Tuning a minibinder against a DUF424 domain protein

An arginine juts from a short helical stretch of our target, a DUF424 domain-containing protein, placing a positive charge beside two aromatic rings. Facing it is a three-helix minibinder of 89 residues. All structures and outcomes here come from computer predictions of the complex, not from measurements.

Target sequence: MAGLALDDVWVKVHKQGKQVLVAICDADLLGKEIKHGDVTIRITERFYGGFLTDIEEALRLMEEATSANLIGTKIVEAAVKRGFIHREAVVEIASIPHAMMVKV

Starting binder: NIFKKILNKLLKIFKYVDSNGYPDKIVVIVEYMIYLVLTAMLLDEKPKNDKSLSESTKKMLRRVIKILVKEKKIYAKFFEKDLKKYLNQ

The predicted pose of the binder on its target:
């Protein structure tokens, strides 16, 4: 399973009725714990660990979703650059960027 | 901070459902709620320059609470009441 590019991202699609949530994390973050003060969050395979793809494909999937959850510098910066995420909506968890997108 | 209080309860619930063999679909709903509440908490701590962002966050929280209430009774009475008080002020 070696050979993952650092620019790759994990994408998992969660469907519930008409809602489609696309969860995306930078490839190197899957399975890691991150701490923000006394809060610990695990970047779980259950939530993010679907399939590996590149950032451009992940952004295309996000565009088609009804909501998205992004974590990691690479995917969040790319989404901001493409105009999918406002910079002011980006938060940092242990200095790692995180953002959510919800369509009407 | 109400979001921090709700977040701490969600983290305990996550540990419980993750450890006790609940279906992945249920655990994912709790994980989604954790990220939503965490995002709302961190956005609430920022200067409020964009009213639409705050209202969008409240709308997302309301929708997820309604889904959680309808599909899992574990969270219904507690989280709906707490978030309603915050979002209706």
């Amino acid at each position: 399973m070696a050979g993952l590019a650092l620019d790759d991202v994990w994408v998992k699609v969660h469907k519930q009725g008409k809602q489609v949530l696309v969860a995306i994390c930078d490839a190197d973050l899957l399975g890691k714990e991150i701490k923000h003060g006394d809060v610990t969050i695990r970047i779980t395979e259950r939530f993010y660990g679907g399939f590996l793809t590149d950032i451009e494909e992940a952004l295309r999937l996000m565009e088609e979703a009804t909501s998205a959850n992004l974590i990691g510098t690479k995917i969040v910066e790319a989404a901001v650059k493409r105009g999918f995420i406002h910079r002011e909506a980006v938060v940092e968890i242990a200095s790692i960027p995180h953002a959510m997108m919800v369509k009407v | 901070n109400i979001f921090k209080k709700i977040l701490n309860k969600l983290l305990k619930i996550f540990k419980y459902v993750d450890s006790n063999g609940y279906p992945d679909k249920i655990v994912v709903i709790v994980e989604y709620m954790i990220y939503l509440v965490l995002t709302a908490m961190l956005l609430d701590e920022k200067p409020k320059n964009d009213k639409s962002l705050s209202e969008s966050t409240k709308k997302m929280l309301r929708r997820v609470i309604k889904i959680l209430v309808k599909e899992k009774k574990i969270y219904a009475k507690f989280f709906e009441k707490d978030l309603k008080k915050y979002l209706n002020q």

Each mutant is built from and compared with the template, meaning the best design so far.

1. Q: What does I to E at position 29, in the binder's second helix, do? A: Predicted affinity falls sharply. The isoleucine only grazes target Q16, yet with glutamate the binder cannot be placed reliably. So faint a contact does not explain the loss.

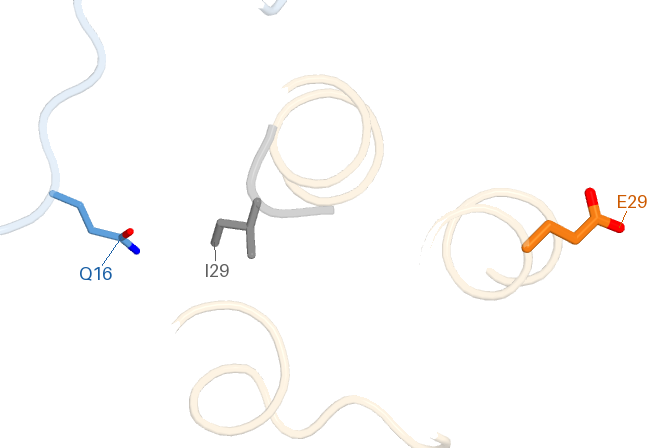
I to E at position 29, overlaid on the template's pose, with the old side chain gray, the new one orange and target Q16 blue. Here and below, any dashes link polar atoms that lie close in one sampled model; the text follows the consensus of the predictions, so the two can differ.

2. Q: What about I to H at position 29? A: This mutant underperforms badly in silico, again without a dependable binding arrangement. Two different polar replacements fare alike, suggesting that a hydrophobic side chain here supports the binder's own fold.

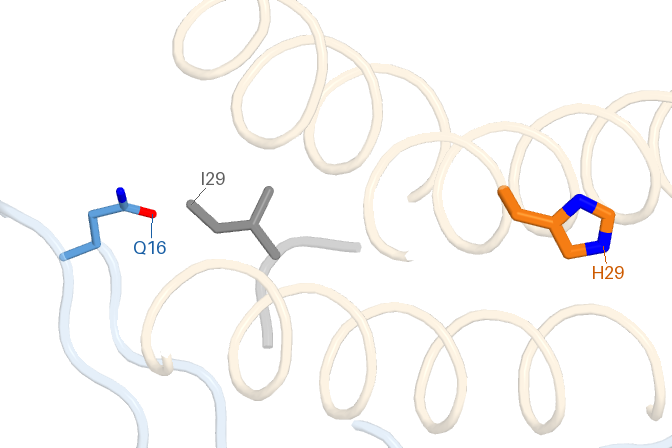
I to H at position 29, overlaid on the template's pose near target Q16.

3. Q: What follows from D to L at position 24, K to Y at position 46 and R to Y at position 63? A: Computed binding goes far down, and the complex becomes uncertain. In the template, binder D24 forms a salt bridge with target R46, binder K46 hydrogen-bonds to the backbone of target E88 and V90, and binder R63 has no lasting partner on the target. Losing those polar links may matter, but no replacement can be singled out.

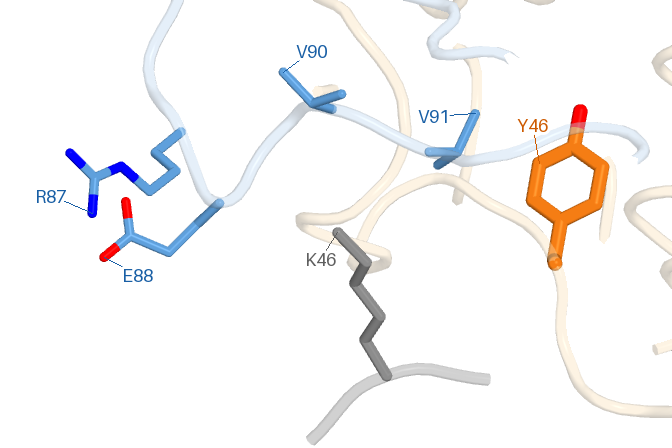
K to Y at position 46, overlaid on the template's pose beside target R87, E88, V90 and V91.

4. Q: How does L to K at position 38, in the second helix, fare? A: It makes a much poorer predicted binder. Leucine rests against target I41 and I93. Lysine keeps I41 but shifts to target V39 and T40, hydrogen-bonding to the latter's backbone, while binder L42 loses target H36. The new bond probably cannot repay putting a charge on a hydrophobic patch.

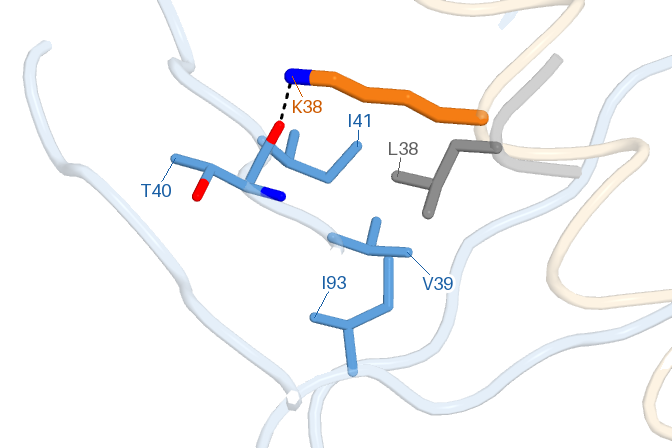
L to K at position 38, with target V39, T40, I41 and I93.

5. Q: What comes of N to W at position 8, in the first helix? A: Predicted affinity holds about level. Asparagine has no consistent target contact, whereas tryptophan reaches target D38. A ring against a charged loop residue apparently adds little, and it is not kept.

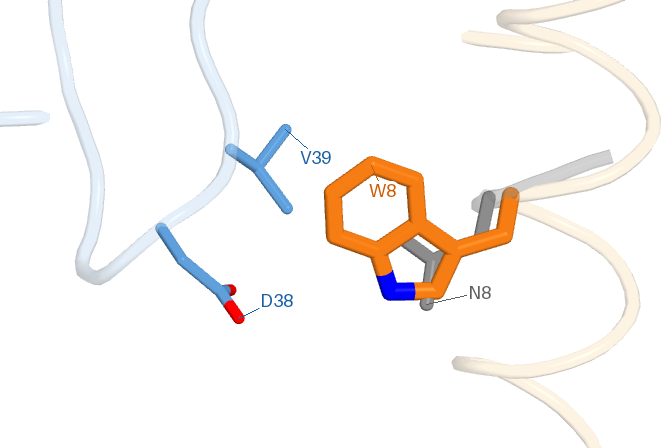
N to W at position 8, with target D38 and V39.

6. Q: And E to A at position 31, in the second helix? A: Computed binding drops steeply. The glutamate hydrogen-bonds to target T44 and lies against target F47, while the alanine mutant has no trustworthy placement. A methyl group is presumably too short and nonpolar to do the same work.

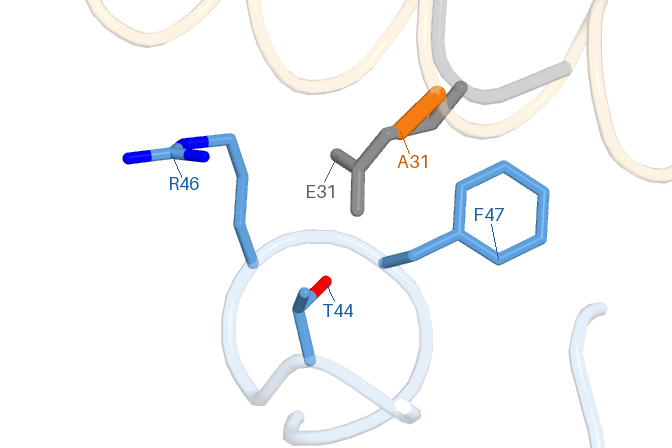
E to A at position 31, overlaid on the template's pose by target T44, R46 and F47.

7. Q: What does E to G at position 71, in the third helix, do? A: The mutant roughly ties in silico, so the template stays. A faint touch on target Q16 disappears. Elsewhere, binder I29 and M60 gain target Q16 and M100 respectively, and binder L53 loses target E88.

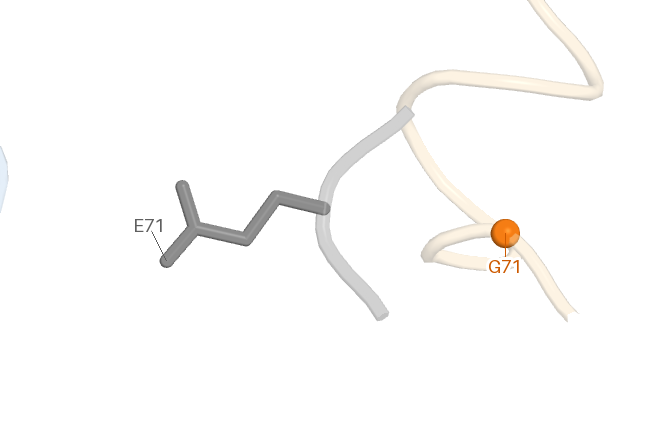
E to G at position 71, with the old binder overlaid on the new pose and no target residue near enough to draw.

8. Q: What happens with D to E at position 18, in the first helix? A: Predicted affinity rises sharply, and this becomes the template. Aspartate forms a salt bridge with target R46 alone, while glutamate, one carbon longer, also reaches target R42. Binder Y32 gains contact with target S67 as well. In this setting, the extra reach plausibly helps.

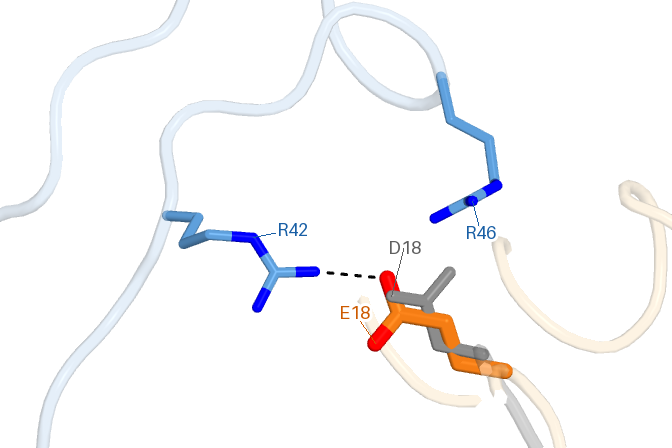
D to E at position 18, with target R42 and R46.

9. Q: How do V to A at position 28, Y to Q at position 32 and P to V at position 47, all in the second helix, fare together? A: The mutant far outperforms the template in silico and takes its place. Alanine draws back from target H14, R46 and F47. Glutamine keeps target L21 and F47, gives up M100, and hydrogen-bonds to target N69 instead of S67. Binder K46 also gains a salt bridge with target E88. Neither residue at binder position 47 steadily meets the target, though removing proline may stabilize the helix. The credit belongs to the set.

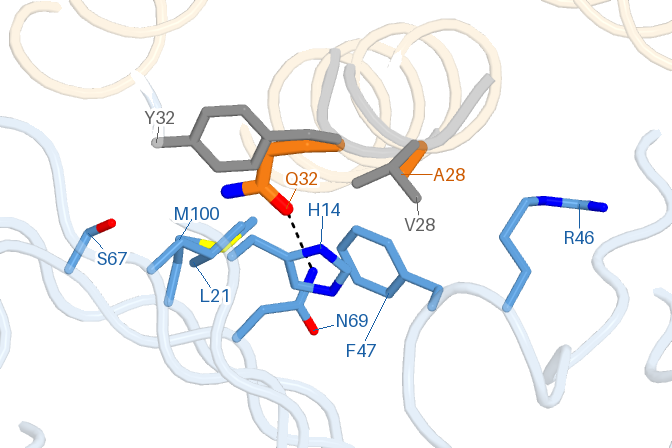
Y to Q at position 32 and V to A at position 28, with target H14, L21, R46, F47, S67, N69 and M100.

10. Q: What about L to F at position 11, A to I at position 28 and Y to G at position 75? A: Computed binding goes down heavily. Phenylalanine adds target I41 to its V39 contact, isoleucine presses on target H14, R46 and F47, and glycine drops light contacts with target Q19, L21 and S67. Binder E31 loses its salt bridge to target R46, and binder Y35 loses target N69 and I93. Crowding or a glycine-loosened third helix could be responsible.

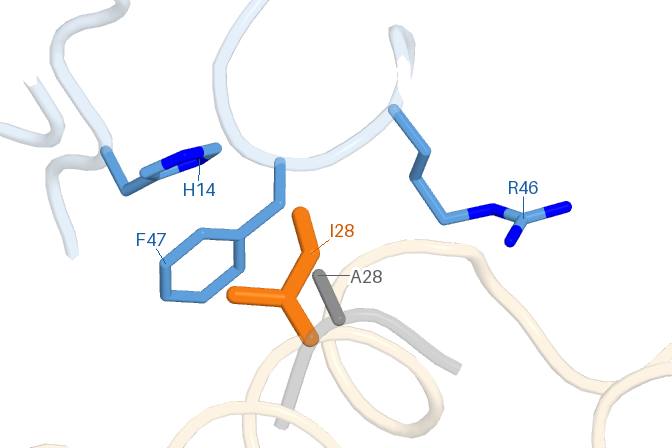
A to I at position 28, with target H14, R46 and F47.

11. Q: What does I to V at position 67, in the third helix, do? A: Predicted affinity hardly moves, and the template is retained. Both side chains sit against target V102 and V104, so the extra carbon seems dispensable.

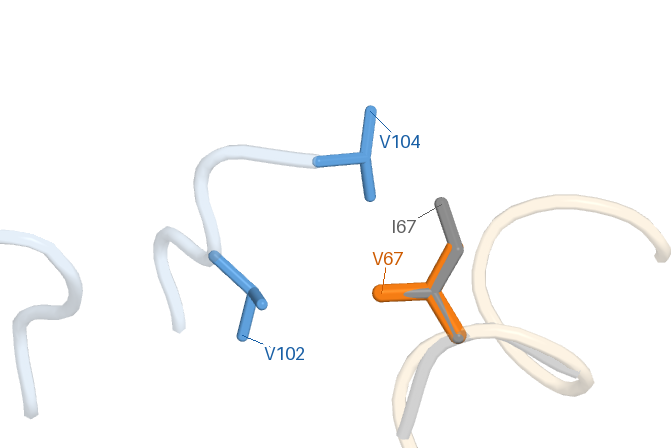
I to V at position 67, with target V102 and V104.

12. Q: What follows from A to V at position 28, Q to Y at position 32 and Y to F at position 35? A: The result is a comparable predicted binder, and it is not adopted. Valine closes back on target H14, R46 and F47, and tyrosine recovers target S67 and M100. Phenylalanine stays among target I41, F47, Y48, N69 and H98, trading I93 for M100. The ring at binder position 35 may matter more than its hydroxyl.

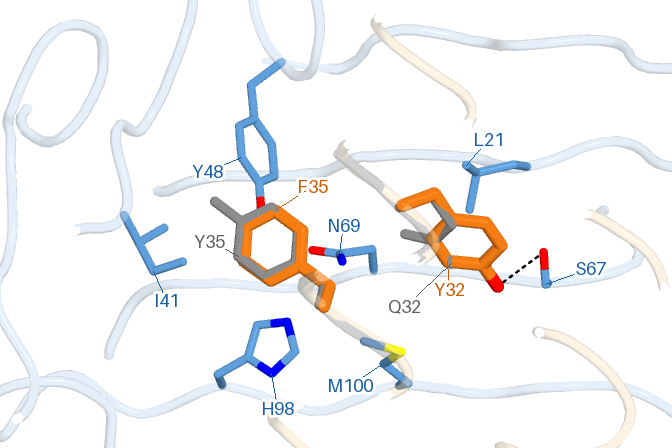
Y to F at position 35 and Q to Y at position 32, with target L21, I41, Y48, S67, N69, H98 and M100.

13. Q: How about L to Q at position 11, Q to Y at position 32 and K to E at position 81? A: Computed binding is about unchanged, so none is kept. Binder Q11 meets target V39 as leucine does, binder Y32 swaps a hydrogen bond with target N69 for one with S67, and binder position 81 stays off the interface.

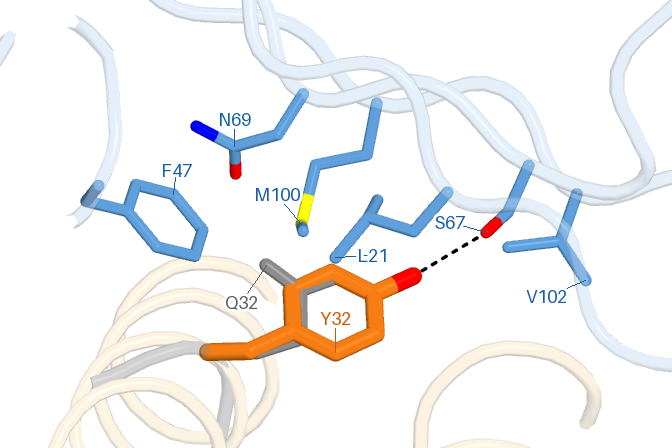
Q to Y at position 32 in the triple mutant, with target L21, F47, S67, N69, M100 and V102.

14. Q: What does Q to Y at position 32 do alone? A: It performs on a par in silico, and glutamine stays. Both residues cover target L21 and F47 and offer a hydrogen bond, and tyrosine's added contact with target M100 brings no clear benefit. This position alone is therefore unlikely to explain mutant 9. Since mutant 12 also restores valine at binder position 28, the proline replacement becomes a candidate, though it is untested by itself.

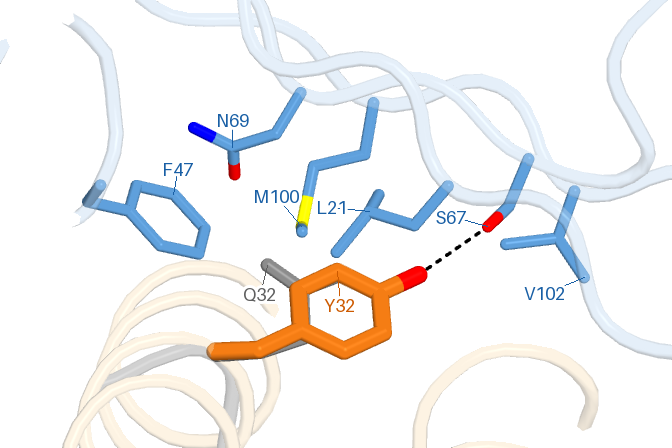
Q to Y at position 32 alone, with target L21, F47, S67, N69, M100 and V102.

15. Q: What comes of F to H at position 14, E to D at position 18 and F to Y at position 79? A: Predicted affinity stays roughly the same, and the template stands. Either residue at binder position 14 skims target R46, and neither at position 79 engages the target. Aspartate keeps target R46 but loses R42, while binder A28 settles against R46. The contacts do not explain the contrast with mutant 8, but the bridge to target R42 is apparently not always needed.

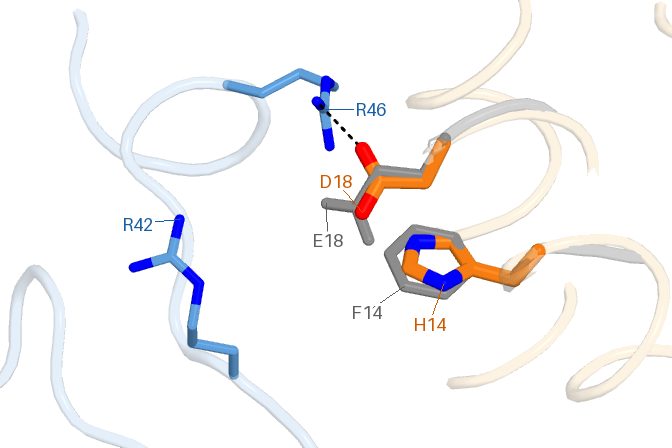
E to D at position 18 and F to H at position 14, with target R42 and R46.

16. Q: How do D to A at position 24, K to M at position 46 and L to Y at position 53 fare? A: They yield a far poorer predicted binder. Alanine nearly lets go of target R46, methionine loses lysine's salt bridge and backbone hydrogen bond to target E88, and tyrosine, in a binder loop, gives up a slight touch on E88. New hydrogen bonds from binder S54 and T57 to target E88 apparently do not compensate. As in mutant 3, binder D24 and K46 change together, so either or both may matter.

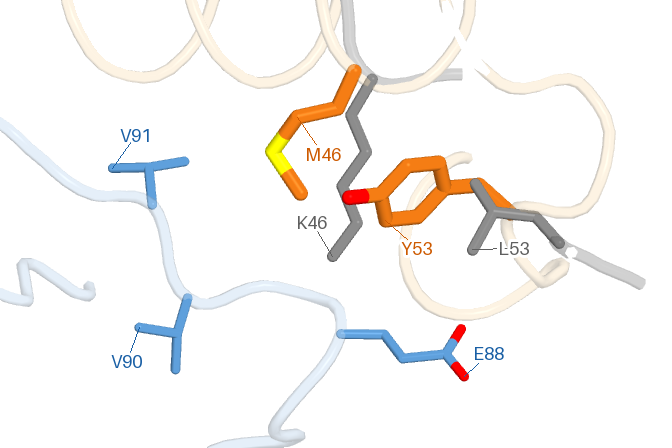
K to M at position 46 and L to Y at position 53, with target E88, V90 and V91.

17. Q: What happens with F to H at position 14, A to V at position 28 and K to E at position 84? A: Computed binding is essentially level, and the mutant is set aside. Histidine brushes target R46 as phenylalanine does, valine sits closer to target H14, R46 and F47, and binder position 84 has no steady target contact. Binder E31 loses its hydrogen bond to target T44, suggesting that this bond alone does not explain the glutamate's value.

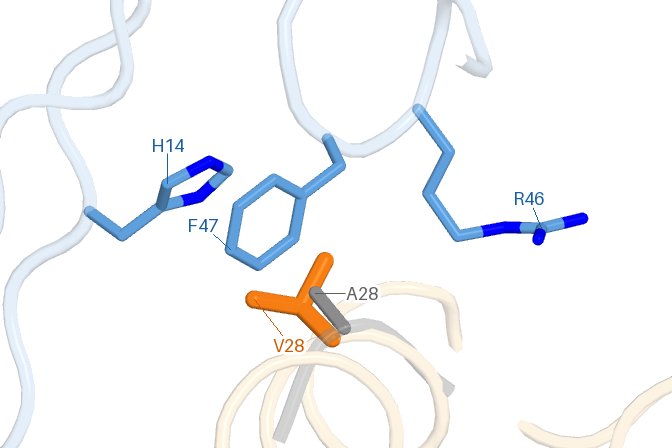
A to V at position 28, with target H14, R46 and F47.

The best design overall is mutant 9, a far better predicted binder than the start. It carries D to E at position 18, V to A at position 28, Y to Q at position 32 and P to V at position 47.

Final binder: NIFKKILNKLLKIFKYVESNGYPDKIVAIVEQMIYLVLTAMLLDEKVKNDKSLSESTKKMLRRVIKILVKEKKIYAKFFEKDLKKYLNQ

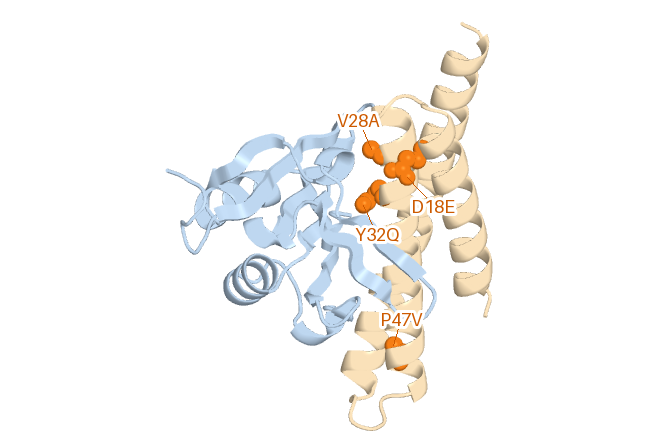
The final complex, with the target pale blue, the binder pale orange and side chains that differ from the start as orange spheres.

For this target, the predictions favor an interface carried by the binder's second helix. At its center are an aromatic ring at position 35, among target I41, F47, Y48 and H98, and a hydrophobic side chain at position 38, against target I41 and I93. Binder position 29 does best with isoleucine among the residues tried, 28 accepts alanine or valine, and 32 accepts glutamine or tyrosine. Valine may suit position 47 better than proline.

Around that center, the predictions favor complementary charges: acidic binder residues at 18, 24 and 31 near target R46, with glutamate at 18 also reaching target R42, and a binder lysine at 46 for target E88. They disfavor polar replacements at binder position 29, lysine at 38 and alanine at 31. Combinations that remove both D24 and K46 from the binder, or that join larger side chains at 11 and 28 with glycine at 75, are also predicted to weaken binding greatly.